# Changes to a nanobody designed against a DUF6265 domain-containing protein

Target, a DUF6265 domain-containing protein from Sphingomonadales: MGALLVLATGAALALAGDTATLPDWMAGCWVSETEGEWVEECWTPARGGIMLGTNRTGKRSGGESPAGWEMMQIGPVHPDAEPAVRGLAFRASLRGSPWTAFERVAGTAPGVTFLNTGHDYPQRIHYWREGELLKAEVSLADGSESMKWTFRKAE

Starting nanobody, numbered sequentially along the chain: DVQLVESGGGLVQAGGSLRLSCAASGFTFSKRFMYWGRQAPGKGREWVSGIMISDSSTAYASSVKGRFTISRDNAKNTLYLQMNNLKPEDTALYYCVKAMLGKLSSFPDDDYFDYWGQGTQVTVSS

Structure prediction before any mutation:
């Protein structure tokens, strides 16, 4: 009688909290430049259960107007709940406007997706990596009216 | 530099039609919601119509719905406004508008317009 009892840990079940995992792979400052314009987006590394973000936009030739800007936060929906049910939300303020929250949803695509079907636009926010690039997409909930950015790491 | 150049205005009799164009440059037109506004003499600016990044998502002020059609050609960086069944109260300076860049974009909030053109005059005689 020499059977080794191996208790299956919840390694596969430990991934059941994917919606609560902070997307630390978004950390850093990222730049997208197109004809006439630049976009910069920066995220702090995951720490203390949150990530803080900023977005700025401006003209490549130098601007007569202040840059456009947004502030963002990724953190728990329910910070006081048990970890498995805290959830994750993307929150943003366009130029100091009241904050809008989007809750993380599961998806088949790589990366992280946040949804708010009650918002007029966007309703869906998706981030992912392609190699050294950070990709961002916003759209209506069904994926229509999609806008995309391709960001390279800034220095 | 950002430029928005409107054209296609003019004098027209009530019931007539005009098509306005807005040639855009200096930014990524296909990634911007675009709008038409107007200003009649002695009045404030009025939002007329808006369009997301495709022709399928549009909105109109109630005063022009059913008569005006907004559209865009992303390959030509051009915004259009087809105006049918024009009325004397449609007389105004018409201008296209570019909103500020951001992931949280929606239909226009007058407080945060980024840039607007010089305008093209539409005059509707009775």
């Amino acid at each position: 009688m020499g059977a080794l009892l191996v208790l299956a840990t919840g390694a596969a079940l430990a991934l059941a909290g994917d919606t609560a995992t902070l997307p630390d792979w978004m950390a850093g400052c990222w730049v997208s430049e197109t004809e006439g314009e630049w976009v910069e987006e920066c995220w702090t590394p995951a720490r203390g259960g949150i990530m803080l973000g900023t977005n700025r936009t401006g003209k490549r030739s130098g601007g007569e107007s202040p840059a456009g800007w947004e502030m963002m936060q990724i953190g728990p929906v329910h910070p006081d709940a048990e970890p498995a049910v805290r959830g994750l939300a993307f929150r943003a303020s366009l130029r100091g406007s009241p904050w809008t929250a989007f809750e993380r949803v599961a998806g088949t695509a790589p990366g992280v997706t946040f949804l708010n079907t009650g918002h007029d636009y966007p309703q869906r926010i998706h981030y992912w990596r392609e190699g050294e690039l950070l990709k961002a997409e916003v759209s209506l909930a069904d994926g229509s009216e999609s806008m995309k950015w391709t960001f390279r790491k800034a220095e | 530099d950002v430029q928005l150049v409107e054209s296609g205005g003019g004098l027209v009799q009530a019931g007539g039609s005009l098509r306005l164009s807005c040639a855009a440059s200096g930014f990524t037109f296909s990634k911007r919601f675009m709008y038409w506004g107007r200003q009649a003499p002695g009045k404030g600016r009025e939002w007329v119509s808006g369009i997301m990044i495709s022709d399928s998502s549009t909105a109109y002020a109630s005063s022009v719905k059913g008569r005006f059609t907004i559209s865009r050609d992303n390959a030509k960086n051009t915004l259009y406004l087809q105006m049918n069944n024009l009325k004397p109260e449609d007389t105004a300076l018409y201008y296209c508008v570019k909103a500020m860049l951001g992931k949280l974009s929606s239909f226009p909030d007058d407080d945060y317009f980024d840039y607007w053109g010089q305008g093209t005059q539409v005059t509707v005689s009775s």

All structures and outcomes here are computed predictions, and no binding has been measured.

## Trial 1: S54M

S54M, in CDR2, is predicted to be severely damaging relative to the starting design, which serves as the first reference. The binder's S54 hydrogen-bonds to target E145 through both backbone and side chain. With methionine, the model cannot place the binder reliably. A long side chain may not fit so close to this target loop. The change is dropped.

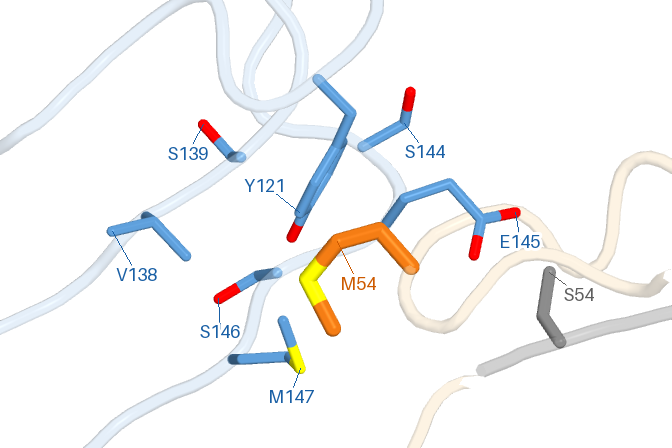
S54M overlaid on the reference pose near target Y121, E145 and M147, with the old side chain gray, the new one orange and target residues blue. Only one of the repeated predictions is pictured each time, with dashes for its possible hydrogen bonds; the text goes by what most predictions agree on, which may be fewer bonds.

## Trial 2: F27L

With F27L, in CDR1, the design ranks far worse. The binder's F27 rests against target E37, whereas the leucine variant has no dependable binding arrangement. Leucine is still hydrophobic, so the shape of the ring may be what matters. The reference keeps F27.

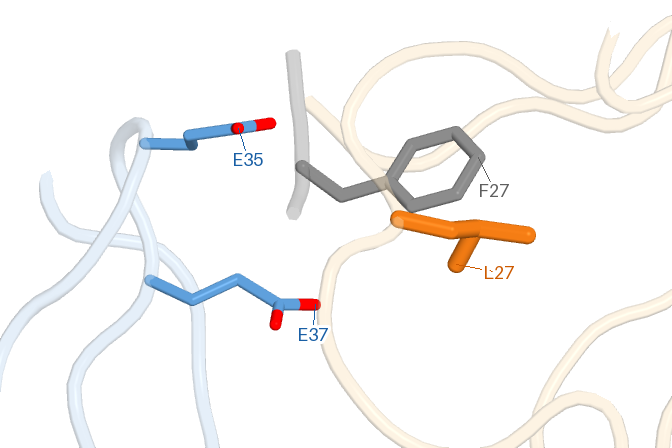
F27L with target E35 and E37.

## Trial 3: F27N

F27N makes the binder much less likely to bind, by the model. A small polar amide replaces the ring beside target E37, and again the placement becomes uncertain. Asparagine could in principle donate a hydrogen bond to glutamate, but that evidently does not make up for phenylalanine, which stays.

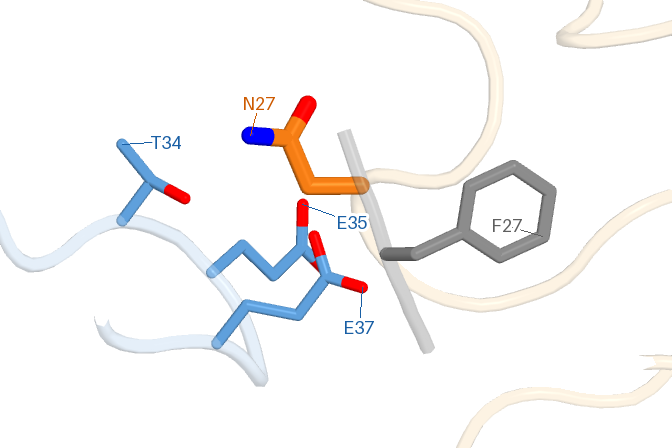
F27N overlaid on the reference pose, with target T34, E35 and E37.

## Trial 4: I53L

Predicted affinity rises with I53L, in CDR2. The binder's I53 lies against target E145, S146 and M147, and its backbone hydrogen-bonds to E145. Leucine keeps only the E145 contacts, and the binder shifts on the target. Binder T28 now hydrogen-bonds to target E35, binder R32 forms a salt bridge with the same glutamate, and binder M100 meets target G58.

Moving the side-chain branch away from the backbone may let the binder settle where CDR1 can reach the acidic loop. I53L enters the reference.

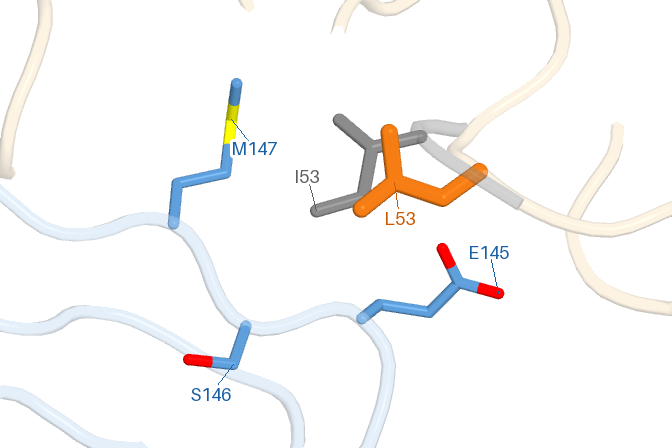
I53L with target E145, S146 and M147.

## Trial 5: F33Y+Y112W

The predicted effect of F33Y+Y112W is strongly negative. In CDR1, Y33 preserves the packing of F33 against target Y121 and M147 and adds a hydrogen bond to Y121. In CDR3, Y112 touches target G68 and hydrogen-bonds to the backbone of target W69, while the bulkier W112 finds no lasting contact.

The lost tyrosine contacts are a plausible cause, although the two changes cannot be separated. Neither is kept.

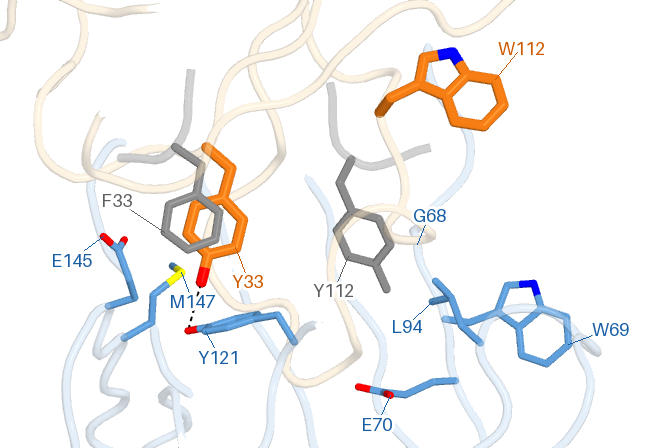
F33Y+Y112W with target G68, W69, Y121 and M147.

## Trial 6: L101N

L101N, in CDR3, ranks far below the reference. The binder's L101 sits against target M147 and W149, with a backbone hydrogen bond to target E37. The asparagine variant adopts a different pose, in which N101 touches only M147. In this setting, leucine's hydrophobic contact may be needed to hold the loop in place. The reference is unchanged.

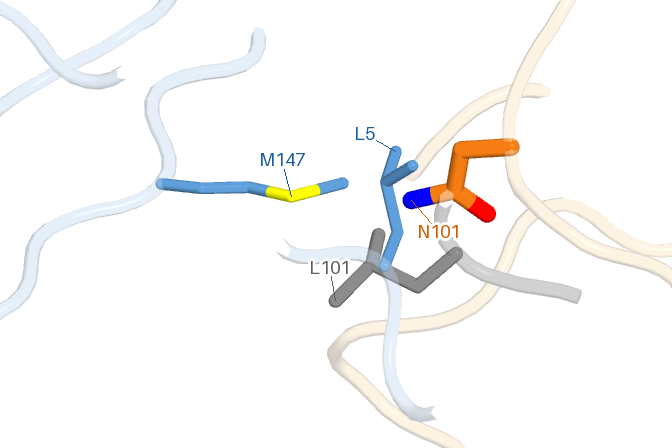
L101N with target L5 and M147, the reference binder overlaid on the new pose.

## Trial 7: L101N+L104F

Together, the CDR3 changes L101N+L104F are predicted to be advantageous. The binder's L104 only grazes target E70, P122, I125 and V138, but F104 fits against target E70, M72, F90, I125 and V138. N101 gives up leucine's packing and makes backbone hydrogen bonds to target E37 and W149. Binder Y112 also gains a hydrogen bond to the backbone of target P66, and binder Y115 one to target E37.

Since L101N alone is predicted to be damaging, L104F reverses its effect, perhaps by filling a mostly hydrophobic hollow and anchoring the loop. L104F is not tested alone, so whether N101 itself helps is unknown. Both changes are carried forward.

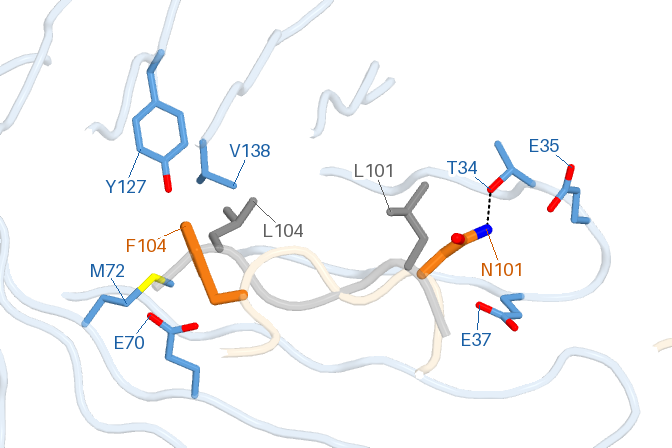
L101N+L104F with target E37, E70, M72, Y127 and V138.

## Trial 8: K103P

K103P, in CDR3, is predicted to be tolerated, ranking about level with the reference. The binder's K103 forms a salt bridge with target E41, hydrogen-bonds to target Y127 and lies along target W149 and F151. Proline loses the polar interactions and nestles against target V39, N55 and W149, while binder F104 picks up target Y127.

The salt bridge therefore seems dispensable, with new packing possibly compensating. The reference retains K103.

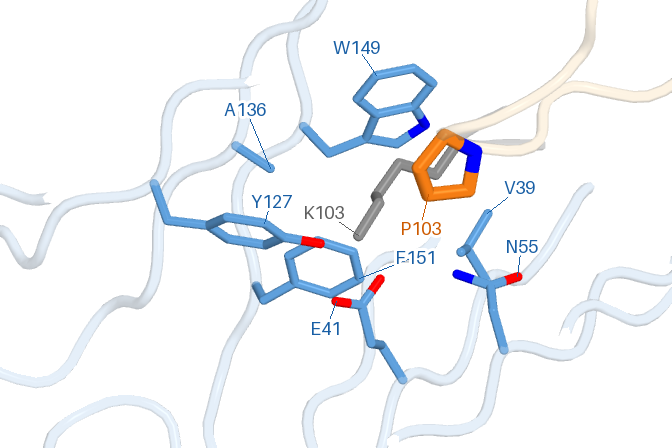
K103P with target V39, E41, N55, Y127 and W149.

## Trial 9: F27Y+S106E

Predicted affinity falls steeply with F27Y+S106E. Both original residues are marginal at the interface: F27 in CDR1 just brushes target E35, and S106 in CDR3 just brushes target L94 and Y121. The variant has no reliable pose.

Such light contacts do not explain the loss. An added hydroxyl might disturb CDR1, or a new negative charge might be unwelcome on this glutamate-rich surface. Both changes are discarded.

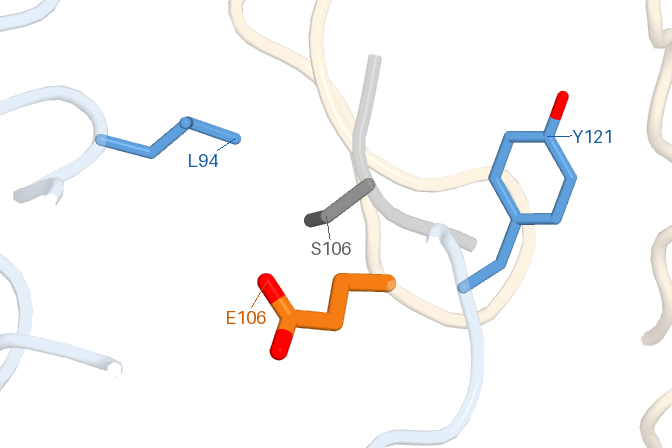
S106E overlaid on the reference pose, with target L94 and Y121.

## Trial 10: S54A+F113Y

S54A+F113Y leaves predicted affinity essentially unchanged. In CDR2, A54 lacks the hydroxyl that S54 offers target E145, but bonds to that residue through its backbone. In CDR3, F113 has no persistent target contact, whereas Y113 hydrogen-bonds to the backbone of target A67 and lies against A67, G68 and R95.

Binder L53 gains contact with target M147. Against this, binder K103 and F104 lose packing with target E41 and V138, respectively, and binder Y112 loses its bond to target P66. Gains and losses may cancel. Taken with S54M, the result suggests that small size matters more than the hydroxyl at position 54. The pair is not adopted.

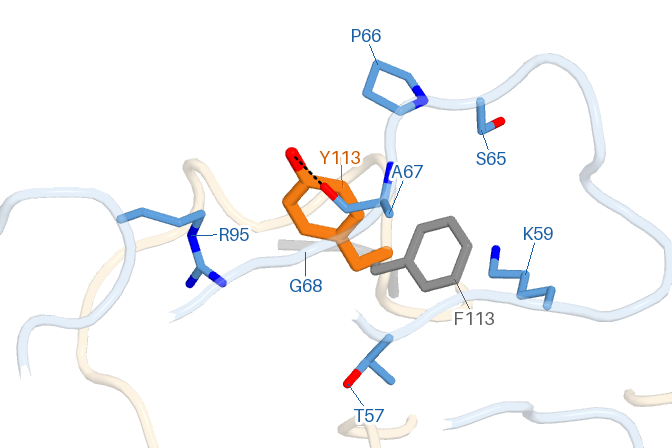
F113Y with target P66, A67, G68 and R95.

## Trial 11: F27Y+F104V

A binder carrying F27Y+F104V is far less likely to bind, by the model. F27 scarcely reaches target E35, while F104 fills the space among target E70, M72, F90, I125 and V138. After the changes, no trustworthy complex emerges.

Valine is probably too short for that space. However, F27Y also appears in trial 9, with the same outcome, so it could account for this result by itself. Both phenylalanines remain.

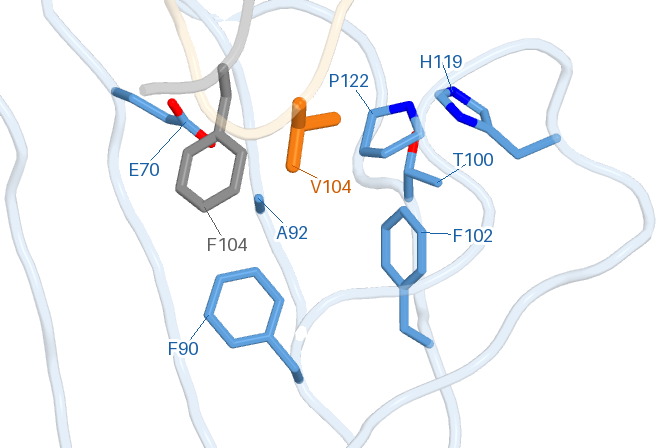
F104V with target E70, F90, A92 and P122.

## Trial 12: M52L

The predicted effect of M52L, in CDR2, is positive. Leucine packs against target Y121 and E145, just as methionine does, and the differences appear elsewhere. Binder S54 gains a backbone hydrogen bond to target E145, and the backbones of binder F104 and S105 bond to target E70. Some packing is lost, between binder K103 and target E41 and between binder F104 and target E70 and I125.

The shorter, less flexible leucine may seat the binder so that these backbone bonds can form. M52L joins the reference.

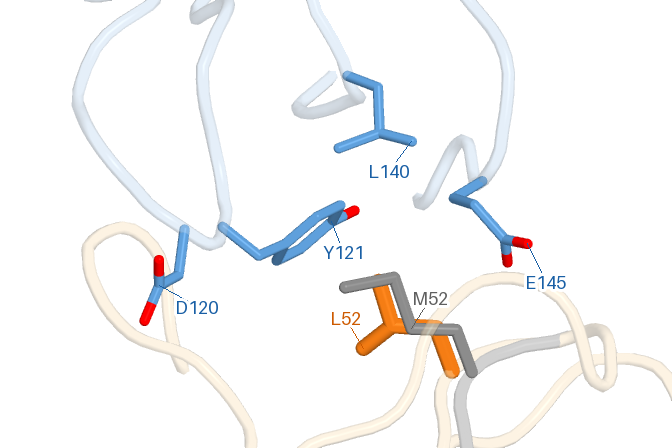
M52L with target D120, Y121, L140 and E145.

## Trial 13: F27L+Y112F

F27L+Y112F ranks much worse than the reference. The binder's F27 makes only glancing contact with target E35, and its Y112 lies against target P66 and R95. The model finds no convincing placement for the variant.

F27L alone has the same effect in trial 2, so little can be concluded about the Y112 hydroxyl. The repeated sensitivity of position 27, despite so little target contact, suggests that its ring supports the shape of CDR1. Neither change is retained.

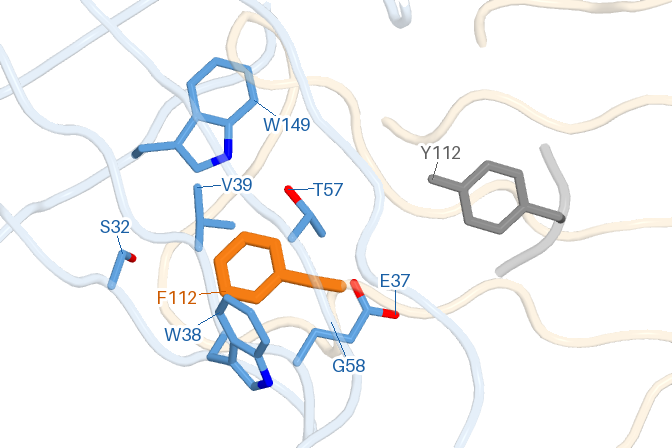
Y112F overlaid on the reference pose, with target E37, V39, T57 and W149.

## Trial 14: N101K

N101K is predicted to be highly damaging. The binder's N101 touches target W149 and makes backbone hydrogen bonds to E37 and W149. Lysine loses those bonds, instead lying along target M147 and W149 and bonding to the backbone of target K148. Binder F104 regains packing with target E70, but binder M100 loses target K59, and binder Y115 loses target E37 and K59.

The long, charged side chain forms no salt bridge and may pull this part of CDR3 out of position. N101 stays.

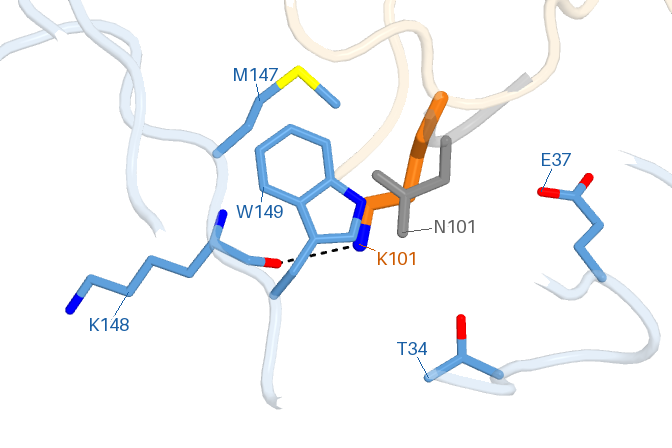
N101K with target E37, M147, K148 and W149.

## Trial 15: R32K+D111S

With R32K+D111S, predicted affinity drops sharply. In CDR1, R32 forms salt bridges with target E35 and E37, but lysine keeps only E37. In CDR3, the salt bridge from D111 to target R95 gives way to a serine hydrogen bond and packing. Binder D109 gains contact with target L94, while backbone hydrogen bonds disappear from binder N101 to target W149, S105 to target H119, and F107 to target Y121.

Arginine's broad guanidinium group probably spans neighboring carboxylates better than lysine's amine, and serine cannot replace a charge. Either change could drive the loss, and both are rejected.

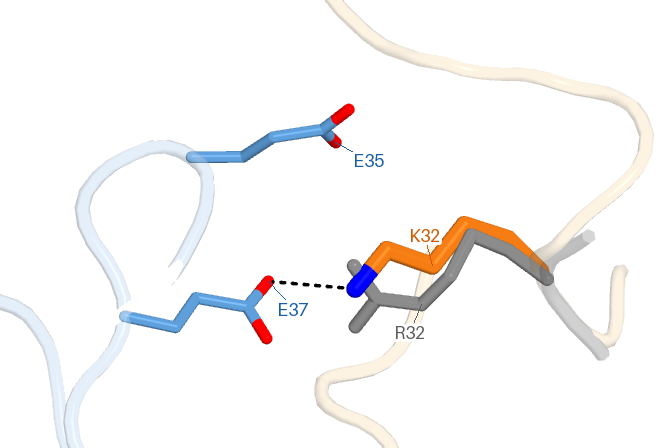
R32K with target E35 and E37.

## The resulting design

The best design combines M52L+I53L+L101N+L104F. It ranks far better than the start, and its interface is predicted with confidence.

Final sequence: DVQLVESGGGLVQAGGSLRLSCAASGFTFSKRFMYWGRQAPGKGREWVSGILLSDSSTAYASSVKGRFTISRDNAKNTLYLQMNNLKPEDTALYYCVKAMNGKFSSFPDDDYFDYWGQGTQVTVSS

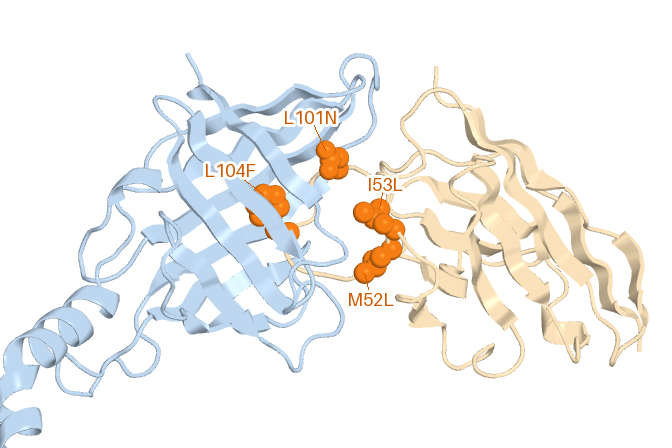
The whole final complex, with the target pale blue, the binder pale orange and side chains that differ from the start as orange spheres.

## What the predictions favor

At target E35 and E37, the predictions favor a polar and positively charged binder surface: R32 bridging both glutamates, K98 pairing with E37 and T28 hydrogen-bonding to E35. Around target Y121, E145 and M147, they favor an aromatic F33, leucines at binder positions 52 and 53, a small residue at 54, and hydrogen bonds to E145 from S57 and the CDR2 backbone.

In CDR3, a large hydrophobic side chain is favored at 104, where phenylalanine ends up against target Y127 and W149. Asparagine at 101 is favored only in its company. Backbone hydrogen bonds from binder 101, 104, 105 and 107 reach target E37, W149, E70, H119 and Y121, while binder D111 and Y112 supply a negative charge and a ring beside target R95. Position 103 appears more permissive, accepting lysine or proline.

The predictions argue against replacing binder F27, putting a long side chain at 54 or placing lysine at 101. Changes at binder 32, 33, 106, 111 and 112, and valine at 104, also call for caution, although they rank worse only as members of pairs and their individual effects are unresolved.